# Fitting an antibody to a Bacillus exonuclease domain

A leucine on a loop marks this site, beside a helical stretch rich in acidic side chains. The target is an exonuclease domain-containing protein from the Bacillus cereus group, and the binder is an antibody Fv. All structures and outcomes here come from computation, and none has been measured.

Target sequence: MDRDQFVLLDTETIGLTLTDQIIEISVIDLNGNILLNSLVKPTINIPAEAASIHGITNAMVHDAPSWKAIYKELREVTVGKTLLIYNDEYDIGMIENTCIANKIEFKNLRILNPNVL

Starting design: VH: EVQLVESGGGLVQPGGSLRLSCAASGFVFSYYRIHWVRQAPGKGLEWVAYIKANDDLTDYADSVKGRFTISADTSKNTAYLQMNSLRAEDTAVYYCSRAAKDRDGGLLLIYWGQGTLVTVSS VL: DIQMTQSPSSLSASVGDRVTITCRASQAISNLLAWYQQKPGKAPKLLIYAASNLQSGVPSRFSGSGSGTDFTLTISSLQPEDFATYYCQSTSSTPTFGQGTKVEIK

A model of the two together, with the target as the first chain:
Amino acid sequence: MDRDQFVLLDTETIGLTLTDQIIEISVIDLNGNILLNSLVKPTINIPAEAASIHGITNAMVHDAPSWKAIYKELREVTVGKTLLIYNDEYDIGMIENTCIANKIEFKNLRILNPNVL
Amino acid sequence: EVQLVESGGGLVQPGGSLRLSCAASGFVFSYYRIHWVRQAPGKGLEWVAYIKANDDLTDYADSVKGRFTISADTSKNTAYLQMNSLRAEDTAVYYCSRAAKDRDGGLLLIYWGQGTLVTVSS
Amino acid sequence: DIQMTQSPSSLSASVGDRVTITCRASQAISNLLAWYQQKPGKAPKLLIYAASNLQSGVPSRFSGSGSGTDFTLTISSLQPEDFATYYCQSTSSTPTFGQGTKVEIK
Repeated sequence: MDRDQFVLLDTETIGLTLTDQIIEISVIDLNGNILLNSLVKPTINIPAEAASIHGITNAMVHDAPSWKAIYKELREVTVGKTLLIYNDEYDIGMIENTCIANKIEFKNLRILNPNVL
Repeated sequence: EVQLVESGGGLVQPGGSLRLSCAASGFVFSYYRIHWVRQAPGKGLEWVAYIKANDDLTDYADSVKGRFTISADTSKNTAYLQMNSLRAEDTAVYYCSRAAKDRDGGLLLIYWGQGTLVTVSS
Repeated sequence: DIQMTQSPSSLSASVGDRVTITCRASQAISNLLAWYQQKPGKAPKLLIYAASNLQSGVPSRFSGSGSGTDFTLTISSLQPEDFATYYCQSTSSTPTFGQGTKVEIK
């Protein structure tokens, strides 16, 4: 199987709700090369309780790129590739929620849940 | 905004067939599980079937296995429930729902349609 | 596969009462449990997920607790709009609902 066709996605969100926004996203290839790694400025404040758990504060994201900029990069680094996501319905849900919060049209990404193989 | 609209309910005789539709909008249809959940008059909720089009996954409750078939047309953002060999106990309001998953992988039925009534009676 | 047993099947209570509904799974399901509210003629509404997490827009008088096999939904101070039927659901890939608990306001 050609490993160069795949990338791995990982995200951090404001909190634990099903409508929380992404505040950190990374994409790596199967060789461990970082294709995207960024904080994301959310449209609302990060509660102190959430920051105490994941370590990302409002100060850290104050000058971070907007989701509009990060989503553009996400699309660019995933062109022609398949995202391997174990909890795909959760992570895709967070991407769509973050697009909605930033008034950005969510576009198709090619996704494979490794547990389905 | 996520929307789900069921249609195709009606009155049908035992042994008959009916096809329900669930028209969806506001999300990328193929990524999520679309569930059918039914509720007989005065009774509780009963899961019936799901489809996840991106993965070609389907599953059915034992009570409908072999009689009901779930399918999807992703170009129309629509799921279908083909119901054959209908019985009186299939009389229910049929809801479609789009699932979401929580961080722990728990399956949650957050978005629901209005439901469509199926009556199986002589 | 997993059976969900709710109790009580119905109850009557006054505005301001503390109401407790229980749900028991036939086998351990960790925290993979949700609670729904359904009013007559309406689709169910998610209240609680992962046993204890409050869904967005749900009043803080609702809370959930438990893990493993025994779970509880609590309404700390019952309001007139809480007249409804409540369902628990195992959140596995083949969702299984409890039989429901009807809450009537005196």

Residues are numbered sequentially along each chain, without an antibody numbering scheme. Each variant is made from and compared with the reference, the best design so far.

## 1. Heavy-chain D55G and G105D

Q: Heavy-chain Asp55 rests against target Val116, near the like-charged Asp88, while heavy-chain Gly105 grazes target Asn87. What do D55G and G105D do?

A: They are predicted to be very harmful. No reliable binding pose emerges, so contacts cannot explain the result or separate the changes.

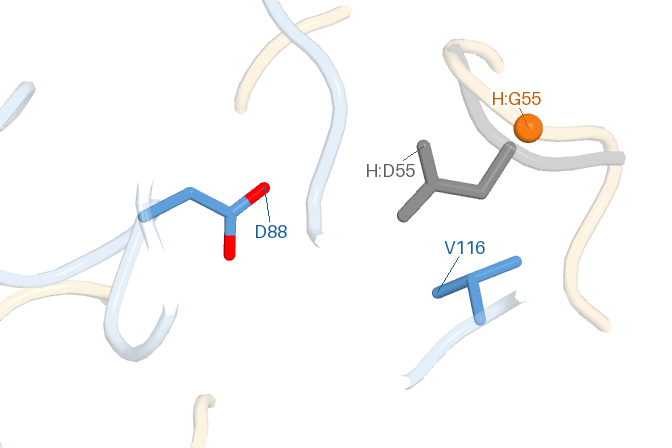
Heavy-chain D55G is overlaid on the reference pose, with the old side chain gray, the new residue orange, and target Asp88 and Val116 blue. Throughout, dashed lines are the polar contacts of just the one model drawn; the text counts only contacts that most of the models share.

## 2. Heavy-chain Y31D and light-chain Y49Q

Q: Heavy-chain Tyr31 lies against target Ile92, Phe106 and Ile111 and hydrogen-bonds to the Leu109 backbone. Light-chain Tyr49 touches target Leu18 and bonds to the Leu16 backbone. How do Y31D and Y49Q fare?

A: The pair is computed to be strongly unfavorable, leaving no dependable pose. Stripping aromatic rings from two hydrophobic patches may be responsible.

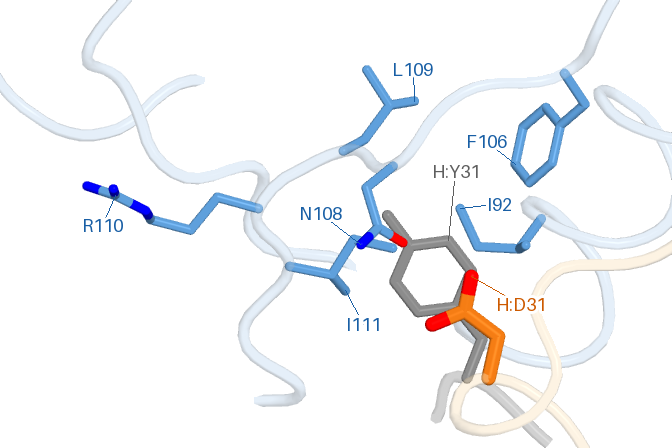
Heavy-chain Y31D is shown with target Ile92, Phe106, Leu109 and Ile111.

## 3. Heavy-chain L57I and light-chain Y49N

Q: Heavy-chain Leu57 has no consistent partner, while light-chain Tyr49 meets target Leu16 and Leu18. What follows from L57I and Y49N?

A: These changes are predicted to be harmless but bring no gain, so the reference stays. Heavy-chain Ile57 brushes target Val116, and light-chain Asn49 brushes target Leu16. New contacts may compensate for the missing ring: light-chain Asn53 meets target Leu16, and light-chain Gln55 bonds to the target's Leu18 backbone.

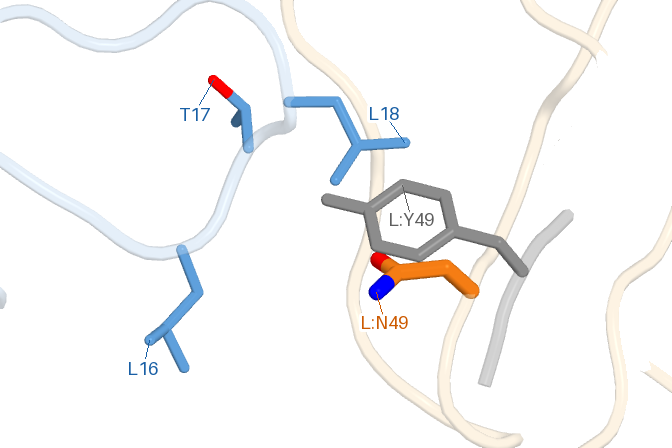
Light-chain Y49N appears beside target Leu16, Thr17 and Leu18.

## 4. Light-chain Y49M

Q: Light-chain Tyr49, a framework residue, bonds to the target's Leu16 backbone and leans on Leu18. What does Y49M do alone?

A: It is predicted to be helpful, and this variant becomes the reference. The methionine lies along target Thr17 and Leu18, while heavy-chain Ala100 and light-chain Gln55 also gain contact with that leucine. A flexible, nonpolar side chain probably lets the antibody settle around the loop.

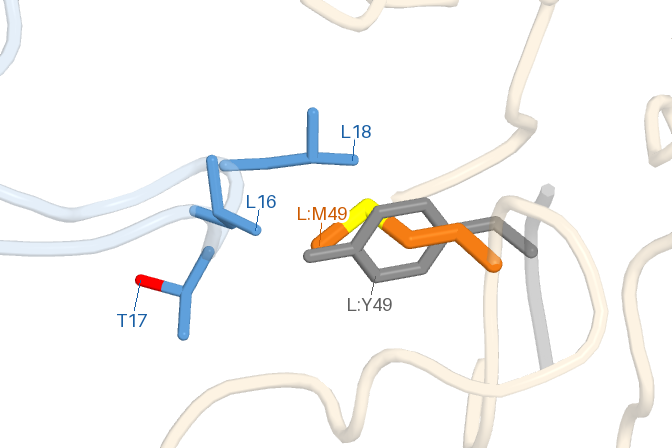
Light-chain Y49M is drawn with target Leu16, Thr17 and Leu18.

## 5. Heavy-chain F27N, Y31W and Y32R

Q: In CDR-H1, Phe27 skims target Glu96, Tyr31 covers the target patch around Ile111, and Tyr32 touches target Gly93 and hydrogen-bonds to Glu96. What about F27N, Y31W and Y32R?

A: Together they are computed to be unfavorable. Heavy-chain Asn27 bonds to the target's Phe106 backbone, and heavy-chain Arg32 forms a salt bridge with target Glu96. However, heavy-chain Trp31 lacks the bond to target Leu109, and heavy-chain Val28 loses its backbone bond to target Glu96. Such losses may outweigh the gains.

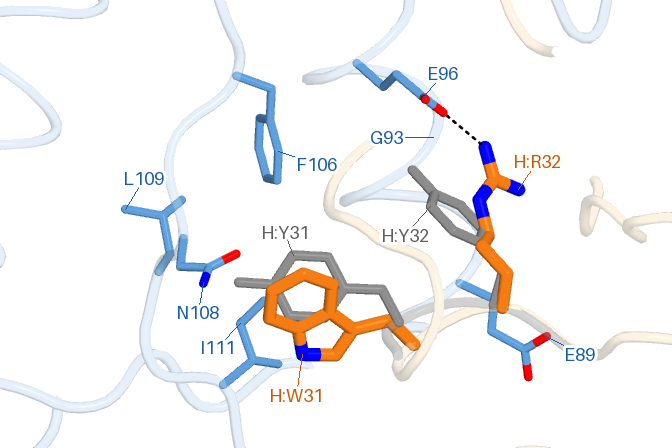
Heavy-chain Y31W and Y32R appear with target Glu96, Phe106, Leu109 and Ile111.

## 6. Heavy-chain F27I and K101R

Q: Heavy-chain Phe27 only just reaches target Glu96, and Lys101 in CDR-H3 rests on target Glu89. How do F27I and K101R turn out?

A: The combination is computed to be favorable and is carried forward. Heavy-chain Ile27 sits against target Glu96, and heavy-chain Arg101 and Arg98 form salt bridges with target Glu89 and Glu96, respectively. Heavy-chain Arg33 and Lys52 give up their bridges to target Glu89, so the benefit may reflect rearranged charge pairing, closer packing or both.

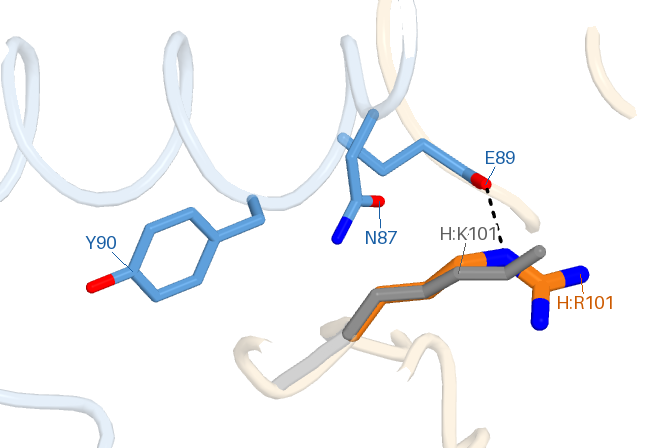
Heavy-chain K101R is shown near target Asn87, Glu89 and Tyr90.

## 7. Heavy-chain Y31Q and D102L

Q: Heavy-chain Tyr31 spans target Ile92, Phe106 and Ile111, and heavy-chain Asp102 makes a backbone hydrogen bond to target Asn87. What happens with Y31Q and D102L?

A: This variant is predicted to be very harmful. Heavy-chain Gln31 preserves tyrosine's bond to target Leu109 but lies against Ile111 alone, suggesting that the bond cannot substitute for the ring. Heavy-chain Leu102 trades its bond for contact with target Leu18, which could also contribute.

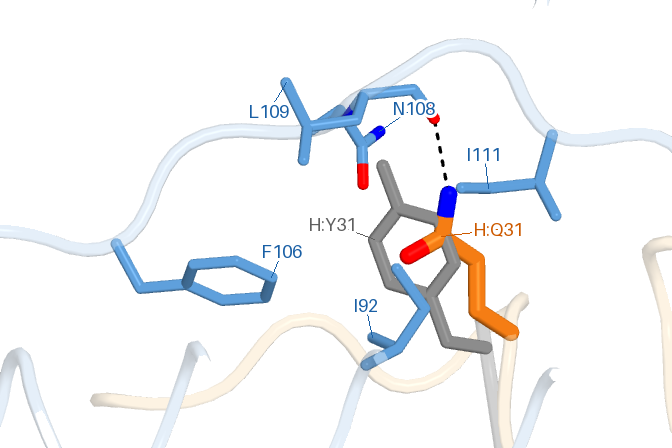
Heavy-chain Y31Q is drawn with target Ile92, Phe106, Leu109 and Ile111.

## 8. Heavy-chain K52N

Q: Lys52 in CDR-H2 forms a salt bridge with target Asp88 and lies against Glu89. What is the effect of K52N?

A: This single change is computed to be strongly unfavorable. The asparagine finds no lasting contact, and heavy-chain Asp102 loses its bond to target Asn87. The acidic helix appears to call for lysine's reach and positive charge.

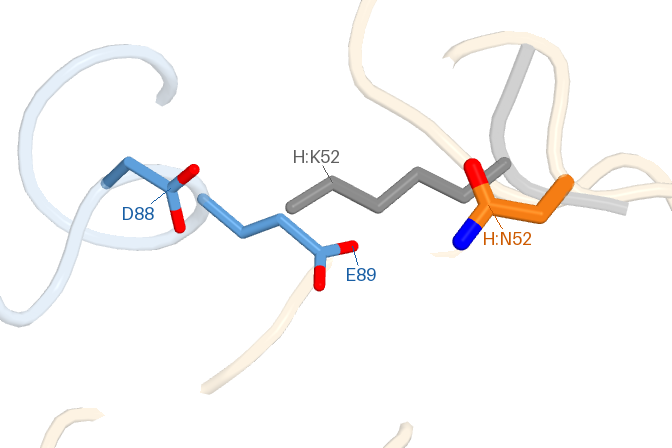
Heavy-chain K52N appears beside target Asp88 and Glu89.

## 9. Heavy-chain D55K

Q: Asp55 in CDR-H2 touches target Val116 and sits near the negative Asp88. What does reversing its charge with D55K do?

A: The reversal is predicted to be very harmful. The lysine only grazes target Asp88, Asn113 and Val116 and forms no salt bridge, while heavy-chain Arg33 loses a backbone bond to target Glu89. These contacts do not explain so large an effect.

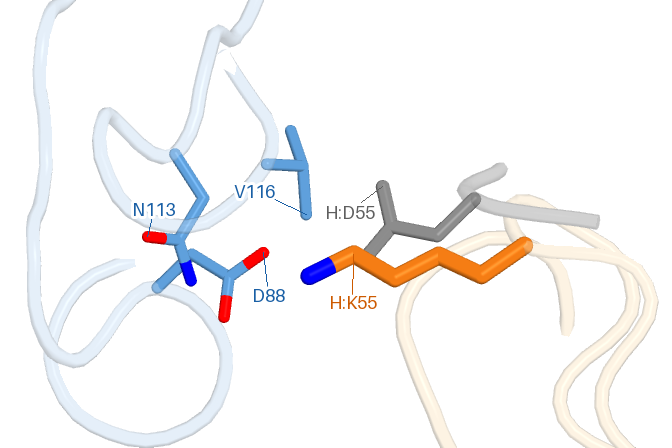
Heavy-chain D55K is shown with target Asp88, Asn113 and Val116.

## 10. Heavy-chain D55Y and R103G

Q: Heavy-chain Asp55 borders target Asp88 and Val116, while Arg103 in CDR-H3 pairs with target Glu12 and rests on Tyr90. How do D55Y and R103G fare?

A: They are computed to be unfavorable. Heavy-chain Tyr55 meets target Asn113 and Val116 and bonds to the Asn113 backbone, but heavy-chain Gly103 hardly reaches the target. Losing arginine's salt bridge and packing plausibly costs more than the tyrosine adds.

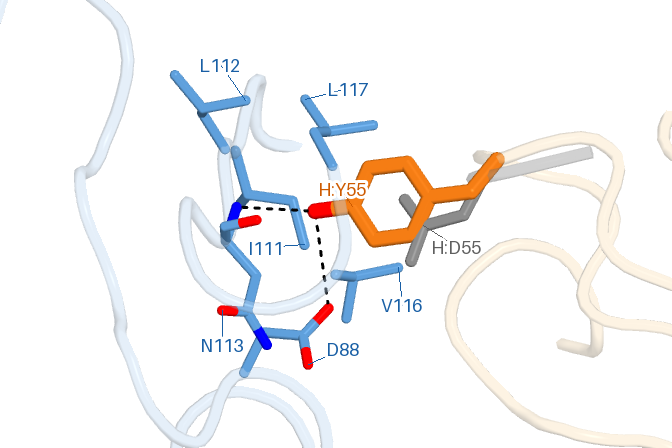
Heavy-chain D55Y is drawn near target Asp88, Asn113 and Val116.

## 11. Heavy-chain N54E and R103Y

Q: Heavy-chain Asn54 brushes target Ile111, and heavy-chain Arg103 engages target Glu12 and Tyr90. What comes of N54E and R103Y?

A: The result is computed to be highly unfavorable. Heavy-chain Tyr103 lies against target Leu16 and Tyr90 but cannot form a salt bridge with Glu12. Heavy-chain Glu54 gains no contact and brings negative charge toward an acidic target. Either change could be responsible.

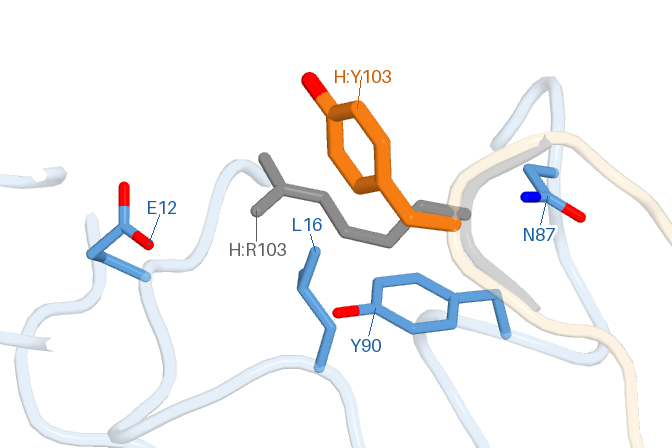
Heavy-chain R103Y appears with target Glu12, Leu16, Asn87 and Tyr90.

## 12. Heavy-chain K52E, R101L and R103Y

Q: Heavy-chain Lys52, Arg101 and Arg103 pair with target Asp88, Glu89 and Glu12, respectively. What do K52E, R101L and R103Y do together?

A: They are predicted to be severely harmful, and the complex has no trustworthy pose. Removing these positive charges while adding a negative one probably spoils the electrostatic match.

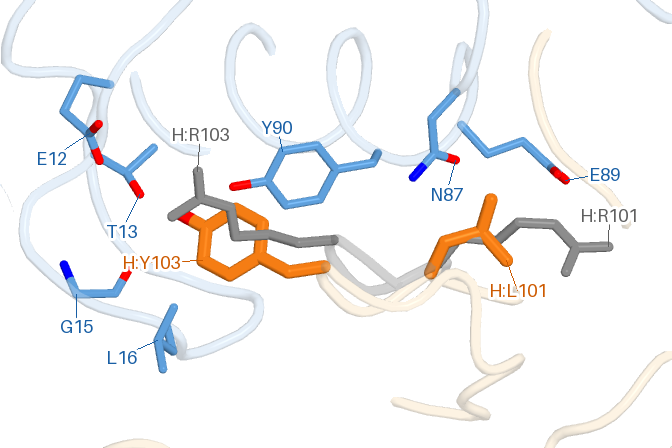
Heavy-chain R103Y and R101L are overlaid on the reference pose near target Glu12, Asn87, Glu89 and Tyr90.

## 13. Heavy-chain Y32L and I110L, light-chain M49F

Q: Heavy-chain Tyr32 contacts target Gly93 and Glu96, heavy-chain Ile110 touches target Leu18, and light-chain Met49 covers target Thr17 and Leu18. What about Y32L, I110L and M49F?

A: The set is predicted to be helpful and gives a new reference. Heavy-chain Leu32 shifts onto target Glu89 and Ile92, and heavy-chain Arg33 regains its salt bridge with that glutamate. Heavy-chain Leu110 and light-chain Phe49 keep their predecessors' partners. Better nonpolar fit may explain the gain, though no change is isolated.

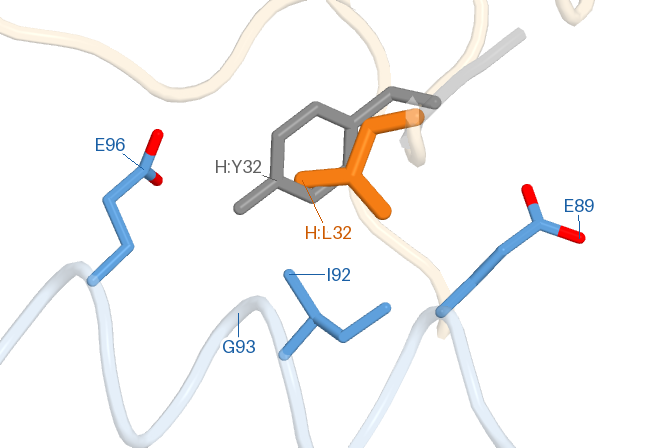
Heavy-chain Y32L is shown with target Glu89, Ile92, Gly93 and Glu96.

## 14. Heavy-chain G26W, light-chain F49M and Q55I

Q: Heavy-chain Gly26 skims target Ile100, light-chain Phe49 covers target Thr17 and Leu18, and light-chain Gln55 hydrogen-bonds to target Thr19 and the Leu18 backbone. How do G26W, F49M and Q55I turn out?

A: This variant is predicted to be harmful. Heavy-chain Trp26 reaches target Lys103, Ile104 and Glu105, and light-chain Met49 keeps the loop contacts. Light-chain Ile55 cannot make glutamine's hydrogen bonds, however, and heavy-chain Arg103 loses target Glu12 and Thr13. The missing polar contacts are a likely cause.

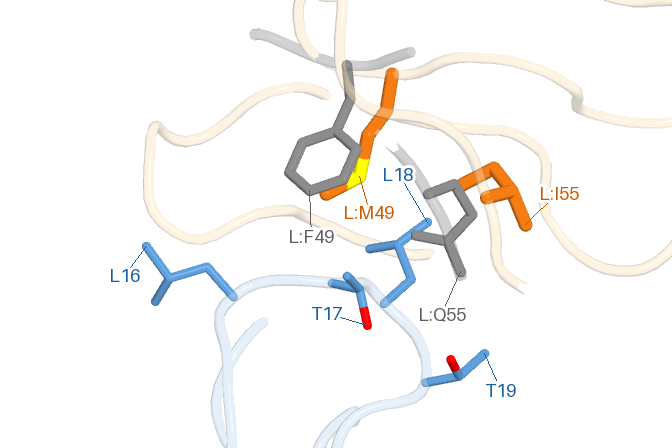
Light-chain F49M and Q55I appear beside target Leu16, Thr17, Leu18 and Thr19.

## 15. Heavy-chain Y31D and L32I, light-chain F49Y

Q: Heavy-chain Tyr31 meets target Ile92, Leu109 and Ile111, heavy-chain Leu32 meets target Glu89 and Ile92, and light-chain Phe49 meets target Thr17 and Leu18. What follows from Y31D, L32I and F49Y?

A: These changes are computed to be strongly unfavorable. Light-chain Tyr49 restores the bond to the target's Leu16 backbone, but heavy-chain Asp31 and Ile32 make no stable contact, and neighboring Val28 loses its hold. Disrupted CDR-H1 packing seems the likeliest explanation.

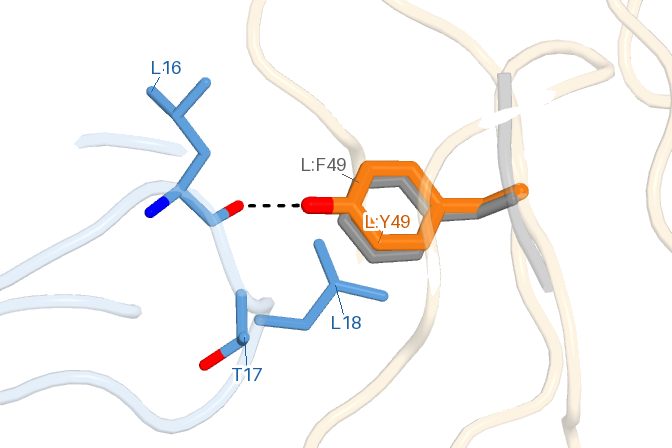
Light-chain F49Y is drawn with target Leu16, Thr17 and Leu18.

## 16. Heavy-chain G26R

Q: Gly26 in CDR-H1 makes only glancing contact with target Ile100. What does G26R do?

A: It is predicted to be harmless, with no clear benefit, and the reference is kept. The arginine also just brushes target Ile100, suggesting that extra positive charge does little without an acidic partner.

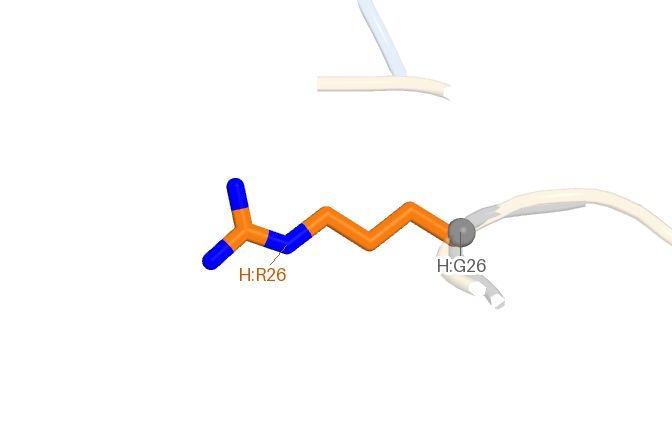
Heavy-chain G26R is shown with no target residue close enough to draw.

## The resulting design

The best design is variant 13, carrying heavy-chain F27I, Y32L, K101R and I110L and light-chain Y49F relative to the start. It is computed to be far more favorable than the starting design, and its interface is predicted with confidence.

Final design: VH: EVQLVESGGGLVQPGGSLRLSCAASGIVFSYLRIHWVRQAPGKGLEWVAYIKANDDLTDYADSVKGRFTISADTSKNTAYLQMNSLRAEDTAVYYCSRAARDRDGGLLLLYWGQGTLVTVSS VL: DIQMTQSPSSLSASVGDRVTITCRASQAISNLLAWYQQKPGKAPKLLIFAASNLQSGVPSRFSGSGSGTDFTLTISSLQPEDFATYYCQSTSSTPTFGQGTKVEIK

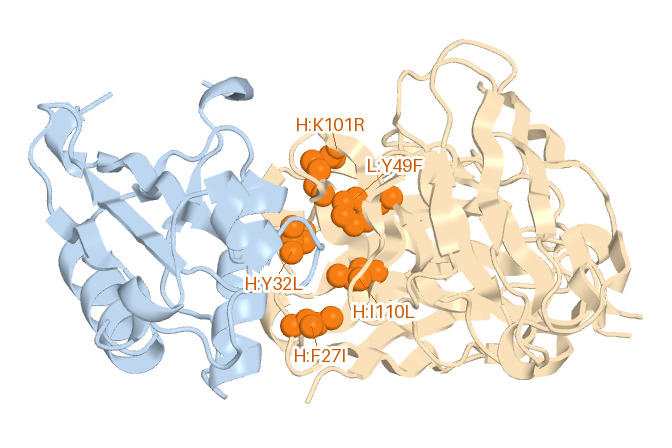
The whole complex shows the target in pale blue and the binder in pale orange, with side chains that differ from the start as orange spheres.

## What this target wants from a binder

The predictions favor long, positive side chains that reach specific acids: heavy-chain Lys52 for target Asp88, heavy-chain Arg33 and Arg101 for target Glu89, heavy-chain Arg98 for target Glu96, and heavy-chain Arg103 for target Glu12. Of these, only Lys52 is tested alone.

They also favor nonpolar cover on two patches. Around target Ile92 and Ile111, this means heavy-chain Tyr31, offering both a ring and a hydrogen bond, supported by Val28 and Leu32. Around target Leu18, it means methionine or phenylalanine at light-chain position 49 and heavy-chain Ala100, Leu108 and Leu110, with light-chain Gln55 hydrogen-bonding to the loop.

The predictions argue against replacing heavy-chain Tyr31, especially with a small polar residue, and against removing the charge of heavy-chain Lys52 or Arg103. They also favor keeping heavy-chain Asp55 despite its acidic neighbor on the target, since every variant that changes it is computed to be unfavorable.